User: The target is holo-[acyl-carrier-protein] synthase from Atribacterota: MKQGILVGVDIVEIERVEKAVERFGDRFLNRLFLEEELSFYRSPGRRREGIAALFCGKEAVKKLFLSKNFLLPWRQVKIEHTSGGKPEVKLSPLVPAFFEEIDISISHSHQFAIAVAIGVEKEGVNNGTG
The starting antibody Fv is: VH: DVQLQESGPSLVKPSQTLSLTCSVTGDFVFMSQFSWIRKFPGNRLEYMGYVMYGGDTNYNPSLKSRISITRDTSKNQYYLDLNSVTTEDTATYYCANIQYGYWGQGTLVTVSA VL: DIVLTQSPATLSVTPGNSVSLSCRASQSVSGMVHWYQQKSHESPRLLIKYRSERDSGIPSRFSGSGSGTDFTLSINSVETEDFGMYFCQQNYRKMLTFGGGTKLEIK

Predicted complex (target, then binder):
Amino acid sequence: MKQGILVGVDIVEIERVEKAVERFGDRFLNRLFLEEELSFYRSPGRRREGIAALFCGKEAVKKLFLSKNFLLPWRQVKIEHTSGGKPEVKLSPLVPAFFEEIDISISHSHQFAIAVAIGVEKEGVNNGTG
Amino acid sequence: DVQLQESGPSLVKPSQTLSLTCSVTGDFVFMSQFSWIRKFPGNRLEYMGYVMYGGDTNYNPSLKSRISITRDTSKNQYYLDLNSVTTEDTATYYCANIQYGYWGQGTLVTVSA
Amino acid sequence: DIVLTQSPATLSVTPGNSVSLSCRASQSVSGMVHWYQQKSHESPRLLIKYRSERDSGIPSRFSGSGSGTDFTLSINSVETEDFGMYFCQQNYRKMLTFGGGTKLEIK
Repeated sequence: MKQGILVGVDIVEIERVEKAVERFGDRFLNRLFLEEELSFYRSPGRRREGIAALFCGKEAVKKLFLSKNFLLPWRQVKIEHTSGGKPEVKLSPLVPAFFEEIDISISHSHQFAIAVAIGVEKEGVNNGTG
Repeated sequence: DVQLQESGPSLVKPSQTLSLTCSVTGDFVFMSQFSWIRKFPGNRLEYMGYVMYGGDTNYNPSLKSRISITRDTSKNQYYLDLNSVTTEDTATYYCANIQYGYWGQGTLVTVSA
Repeated sequence: DIVLTQSPATLSVTPGNSVSLSCRASQSVSGMVHWYQQKSHESPRLLIKYRSERDSGIPSRFSGSGSGTDFTLSINSVETEDFGMYFCQQNYRKMLTFGGGTKLEIK
């Protein structure tokens, strides 16, 4: 493999995320998610599994960045969706550009959400040691 | 909202293990990273390490094999064990989620014969 | 480890005057710098996150700035409740570090 490929994966019980949302409401959601991320799930038919999938997707990306010794904050990564519903990863400008490309896939059943994030390393990028 | 509370002994003898518990209430279940920090006499703060909700840990190299940070997610409790303490380990110990600025009240531990 | 050097160690100020506290990092931290206030017998309180964003409930007299390795916490018109310790903290590497602190005291 010519460039490094790094992976982050996460799995979560949807019921646990749903219970946290029910118990703690917008305060919990606003600590983890951006308003743009939440607005996609305002439809009742998307909310239960959608929030859990979003949580799982952000955790997978955060784990990907741990491989670069970087603690990615919850609100410095955004999971957006295309018009067709495909998830995409957007990073705050504050996040070091360790990867030339990041892709993500998210899936769920009625019980679990799973997400896989894959990052293609940039050649010659210093890991913050200068 | 979110509250963290440290508990454990206030006095530990040299060479013993210092064991502390952090009890967490609120919506912390999904914020996933819990840290131990200590403040020495003279106001220096030292980051000791963290445990993730999933169990992964990371420790300050200066504490090497002396430190263990564990958790019990069913109780929302997080634990610090520091082995082979000396008087230089006298400090106020905090549990925290640094990323969101949540800190416990701190507990002073004195290491003295 | 990323070393954060705060200066001055102690800063004496008359209430009403403005001050600036310095934090210098041993290498670039890409704006991942936070500022904490700690008063006697209290836990650290987050003031500024990500270089310049005030945390919820923090008075506007507190502001942060800087880039690369040099960061500043400014307090306009210091109030008597502002006296205490101030720490910078980097969140760029997973081994987090704190600055040595600046003590803000009444002149």
Where do they meet?

Reply: VH F30 lies against target helix residues R16, V17, A20, F28 and F55, while VH Y100 and VH Y102 hydrogen-bond to target R31. VL meets the target loops around F70, L71, P73 and L94.

Binder residues carry VH or VL, and numbering runs sequentially along each chain. All structures and binding effects here are computed and would need experiments to confirm them.

User: Is VL N91R likely to hurt the interaction?

Reply: No, predicted binding stays about the same. In CDR-L3, the asparagine only grazes target L71. Arginine hydrogen-bonds to that residue's backbone and rests against target L71 and P73. The added contacts bring no clear benefit, so the starting design remains the running best.

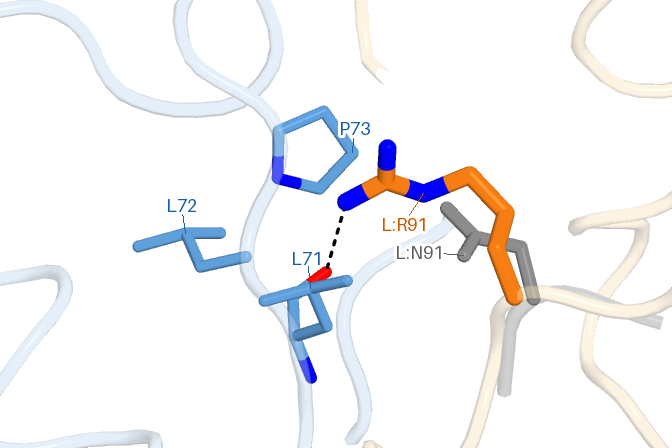
VL N91R beside target L71, L72 and P73, with the old side chain gray, the new one orange and the target blue. The close-ups each come from a single predicted structure, whose polar contacts are dashed; the text counts only contacts that most of the models share.

User: Is the binder worse than the running best after VH Q99E?

Reply: No, it is predicted to bind far better. The CDR-H3 glutamine only brushes target K62, L72, P73 and W74, whereas glutamate sits against target P73 and hydrogen-bonds to the W74 backbone. A carboxylate accepts backbone hydrogen bonds well, which may explain the gain, though the pose also shifts and several VL contacts change. This candidate becomes the running best.

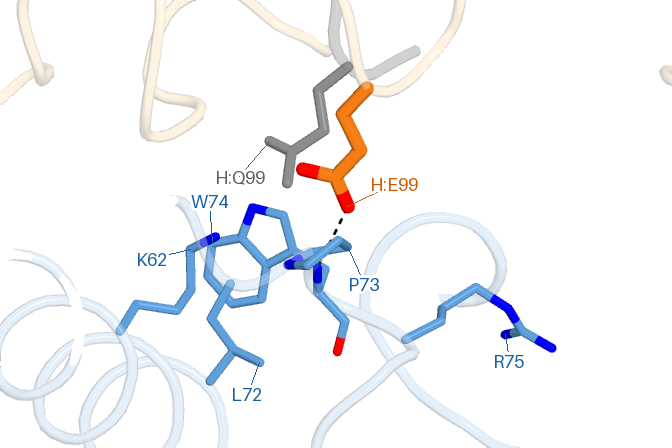
VH Q99E with target K62, P73, W74 and R75.

User: Is the VL Y92L candidate expected to keep, gain or lose binding?

Reply: It is expected to lose binding. Both side chains touch target P96 from CDR-L3, so the local contacts do not explain the drop. Elsewhere, VH Y53 stops leaning on target R16, although other contacts form. The tyrosine stays.

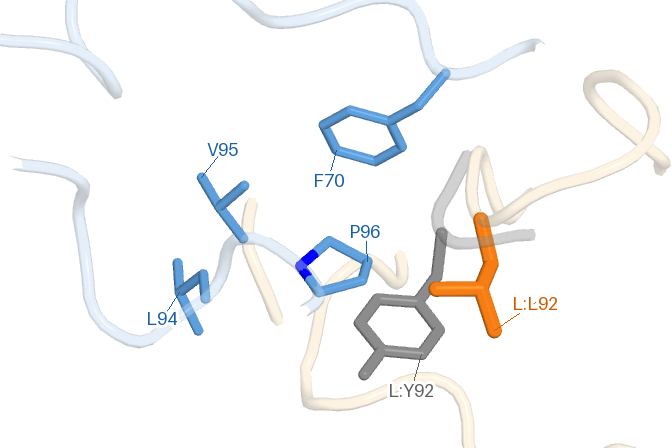
VL Y92L near target F70, L94, V95 and P96.

User: Would VH D56I together with VH Y100T make the binder better?

Reply: Probably not; the prediction is worse. In CDR-H2, isoleucine gives up the aspartate's contact with target L66 and hardly reaches target K63. In CDR-H3, threonine still touches target R31 but lacks the tyrosine's hydrogen bond to its backbone. Either replacement could be responsible, and neither is kept.

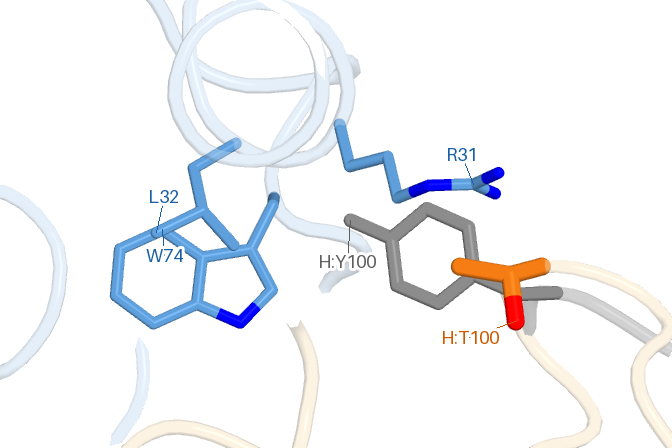
VH Y100T beside target R31, L32 and W74.

User: Might the VH D27N candidate bind more poorly?

Reply: No, modelled binding is similar. This CDR-H1 position keeps its contact with target F24, but removing the charge ends its salt bridges to target R27 and R31. VH V29 newly settles against target A20, F28 and F55, perhaps compensating. The running best is unchanged.

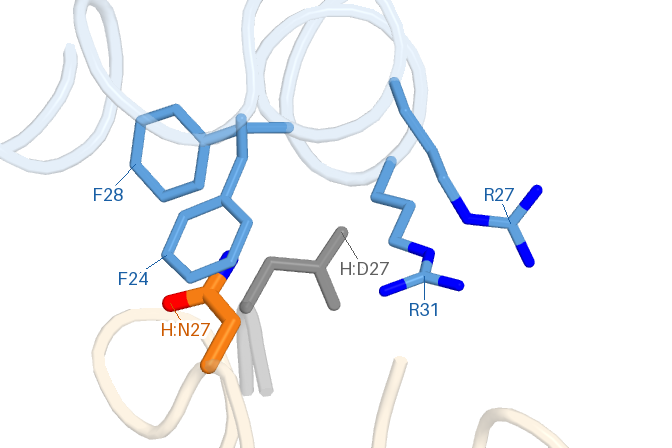
VH D27N with target F24, R27, F28 and R31.

User: True or false: with VH Y53F, the binder no longer binds as well as the running best.

Reply: True, it is predicted to bind less well. The CDR-H2 ring still lies against target R16, but without the hydroxyl its hydrogen bond to that arginine disappears. That bond seems useful in this pose, and the replacement is dropped.

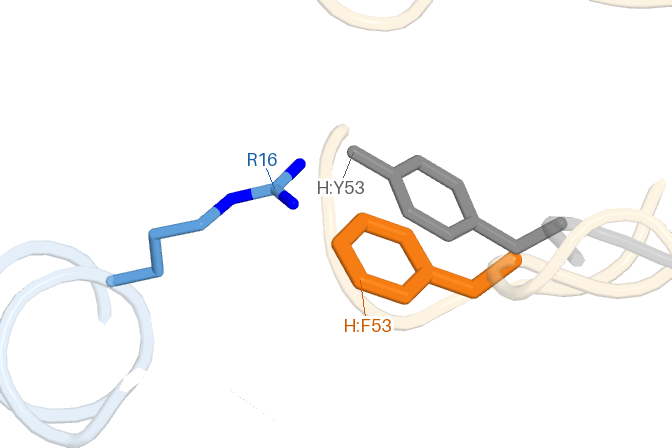
VH Y53F next to target R16.

User: Is pairing VH N58H with VL Y50L likely to hurt the interaction?

Reply: Yes, the predicted loss is large. In CDR-H2, asparagine skims target N69, while histidine finds no lasting partner. In CDR-L2, tyrosine spans target Q76 and L94, but leucine reaches only Q76. The pose moves too, and the pair's effects cannot be separated. Neither is carried forward.

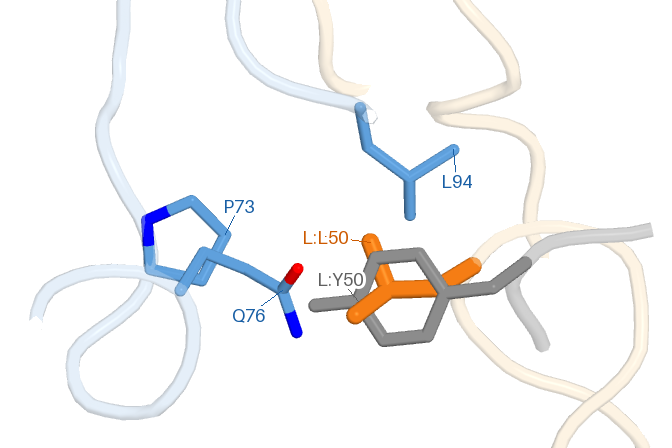
VL Y50L near target P73, Q76 and L94.

User: Does VH D56V leave the binder worse than the running best?

Reply: No, computed binding is about the same. Valine rests on target L66 as aspartate does, so the charge appears dispensable. This hints that VH Y100T is the costly half of its pair, though valine is not isoleucine. The running best keeps its aspartate.

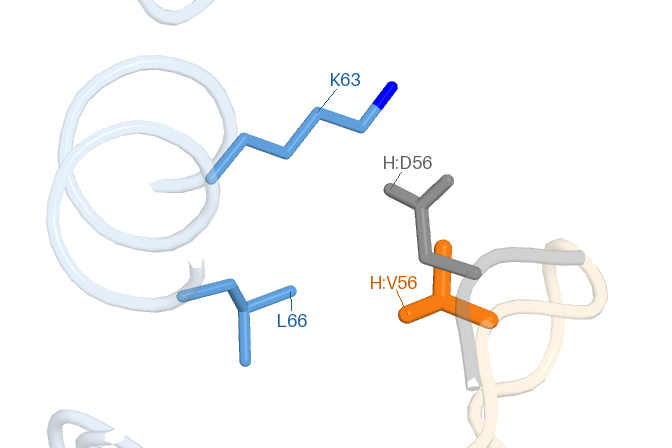
VH D56V beside target K63 and L66.

User: Should the VL Y50V candidate keep, gain or lose binding?

Reply: It is expected to lose a great deal. Like leucine, valine retains target Q76 but misses L94, and a new hydrogen bond from VL N91 to the target L71 backbone does not make up for it. This single replacement suggests that the tyrosine's reach matters, and it is not kept.

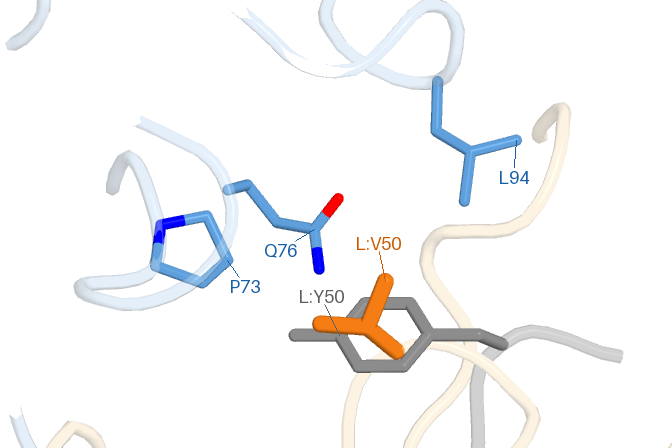
VL Y50V with target P73, Q76 and L94.

User: Would VL Y50G improve the binder?

Reply: Probably not; predicted binding is weaker. Glycine holds neither target Q76 nor L94, and VL M32 parts from target V95. Losing the ring again seems costly. New contacts from VH M52 and VH D56 to target K63 may explain why the drop is smaller than with valine. The tyrosine remains.

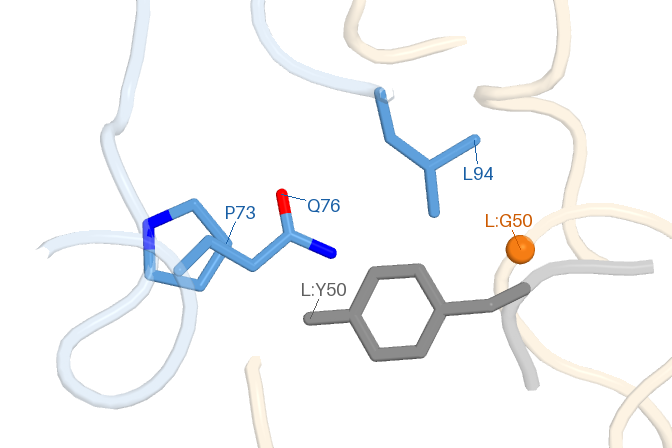
VL Y50G alongside target P73, Q76 and L94.

User: Might VH F28D combined with VH Y53Q bind more poorly?

Reply: No, it is predicted to bind better. In CDR-H1, the phenylalanine lies on target R31, whereas aspartate forms a salt bridge with target R16 and touches target A20, F24 and F28. Glutamine trades the tyrosine's hydrogen bond and packing at target R16 for contact with target F55.

The binder repositions, bringing VH F30 to target V12 and the VH G26 backbone to target R31. Aspartate plausibly takes over as the polar partner of target R16, but neither replacement can be credited alone. Both enter the running best.

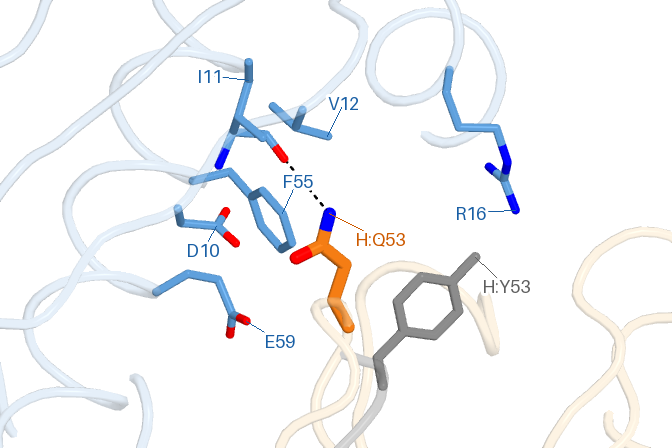
VH Y53Q among target V12, R16, F55 and E59.

User: True or false: with VH M31F, binding falls below that of the running best.

Reply: True, according to the prediction. The CDR-H1 methionine nestles among target V17, F28, L32 and F55. Phenylalanine adds target R16 and A20 but loses L32, and VH E99 loses a hydrogen bond to the target R75 backbone. A flexible chain may fit this hydrophobic patch better than a rigid ring. Methionine stays.

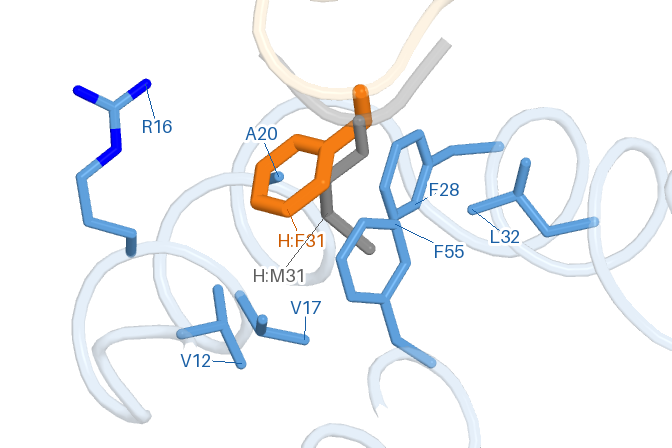
VH M31F among target V17, A20, F28, L32 and F55.

User: Are VH F30P and VH Y100E together likely to hurt the interaction?

Reply: Yes, modelled binding is far weaker. Proline touches target A20 and F24 in place of the phenylalanine's partners, target V12 and R16. Glutamate scarcely reaches target R31, losing the tyrosine's hydrogen bond there and its contact with target R75. The salt bridges from VH D27 and VH D28 also vanish. Proline may reshape CDR-H1, but either replacement could contribute, and both are dropped.

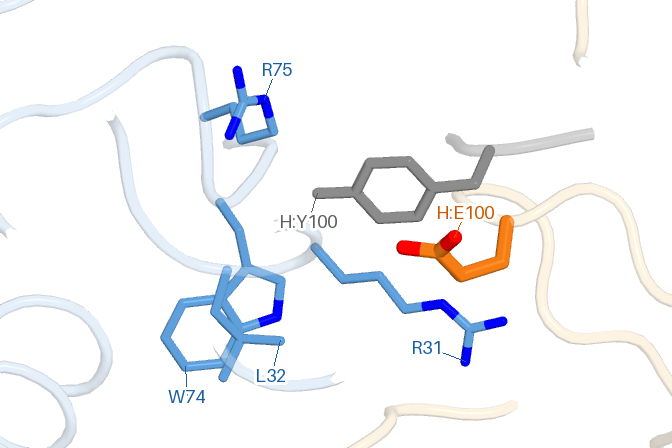
VH Y100E near target R31, L32, W74 and R75.

User: Is the binder worse than the running best after VL Y92A?

Reply: No, predicted binding is about the same. The ring's contact with target P96 goes, the alanine backbone hydrogen-bonds to target N127, and VL K94 gains target L66 and L71. The ring thus seems nonessential, though why leucine fares worse in the earlier design is unclear. The running best stands.

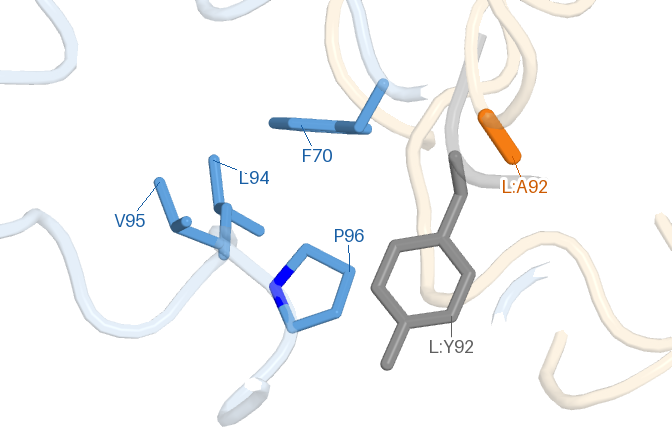
VL Y92A beside target F70, L94, V95 and P96.

User: Which design is best overall?

Reply: The candidate carrying VH F28D, VH Y53Q and VH Q99E. It is predicted to bind far better than the start, with a confidently modelled interface.

Its sequence is: VH: DVQLQESGPSLVKPSQTLSLTCSVTGDDVFMSQFSWIRKFPGNRLEYMGYVMQGGDTNYNPSLKSRISITRDTSKNQYYLDLNSVTTEDTATYYCANIEYGYWGQGTLVTVSA VL: DIVLTQSPATLSVTPGNSVSLSCRASQSVSGMVHWYQQKSHESPRLLIKYRSERDSGIPSRFSGSGSGTDFTLSINSVETEDFGMYFCQQNYRKMLTFGGGTKLEIK

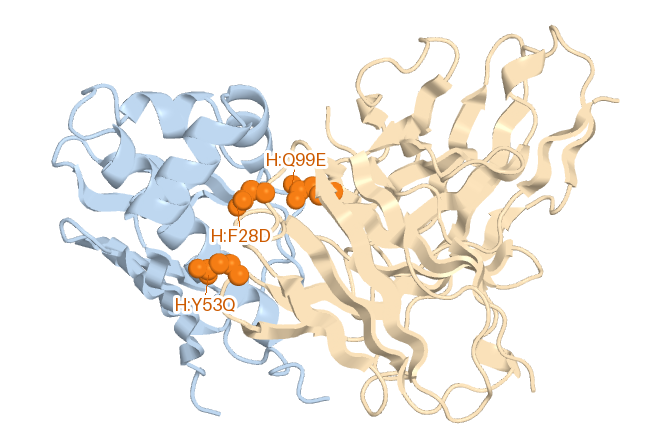
The whole final complex, with the target pale blue, the binder pale orange and side chains that differ from the start as orange spheres.

User: What does this target want from a binder?

Reply: The predictions favor well-placed acidic side chains. The clearest is VH E99, which bonds to the backbone of target W74 and R75. VH D28, adopted together with VH Q53, gives target R16 a charged partner.

They also favor flexible, hydrophobic VH M31 against the target helices and a large aromatic at VL Y50, spanning target Q76 and L94. VH F30 on target V12 and VH Y100 at target R31 look worth keeping, though that evidence comes from paired replacements.

VH D27, VH D56, VL N91 and VL Y92 each tolerate a replacement without predicted gain. The predictions argue against shrinking VL Y50, putting phenylalanine at VH M31 or leucine at VL Y92, and leaving target R16 without a polar partner.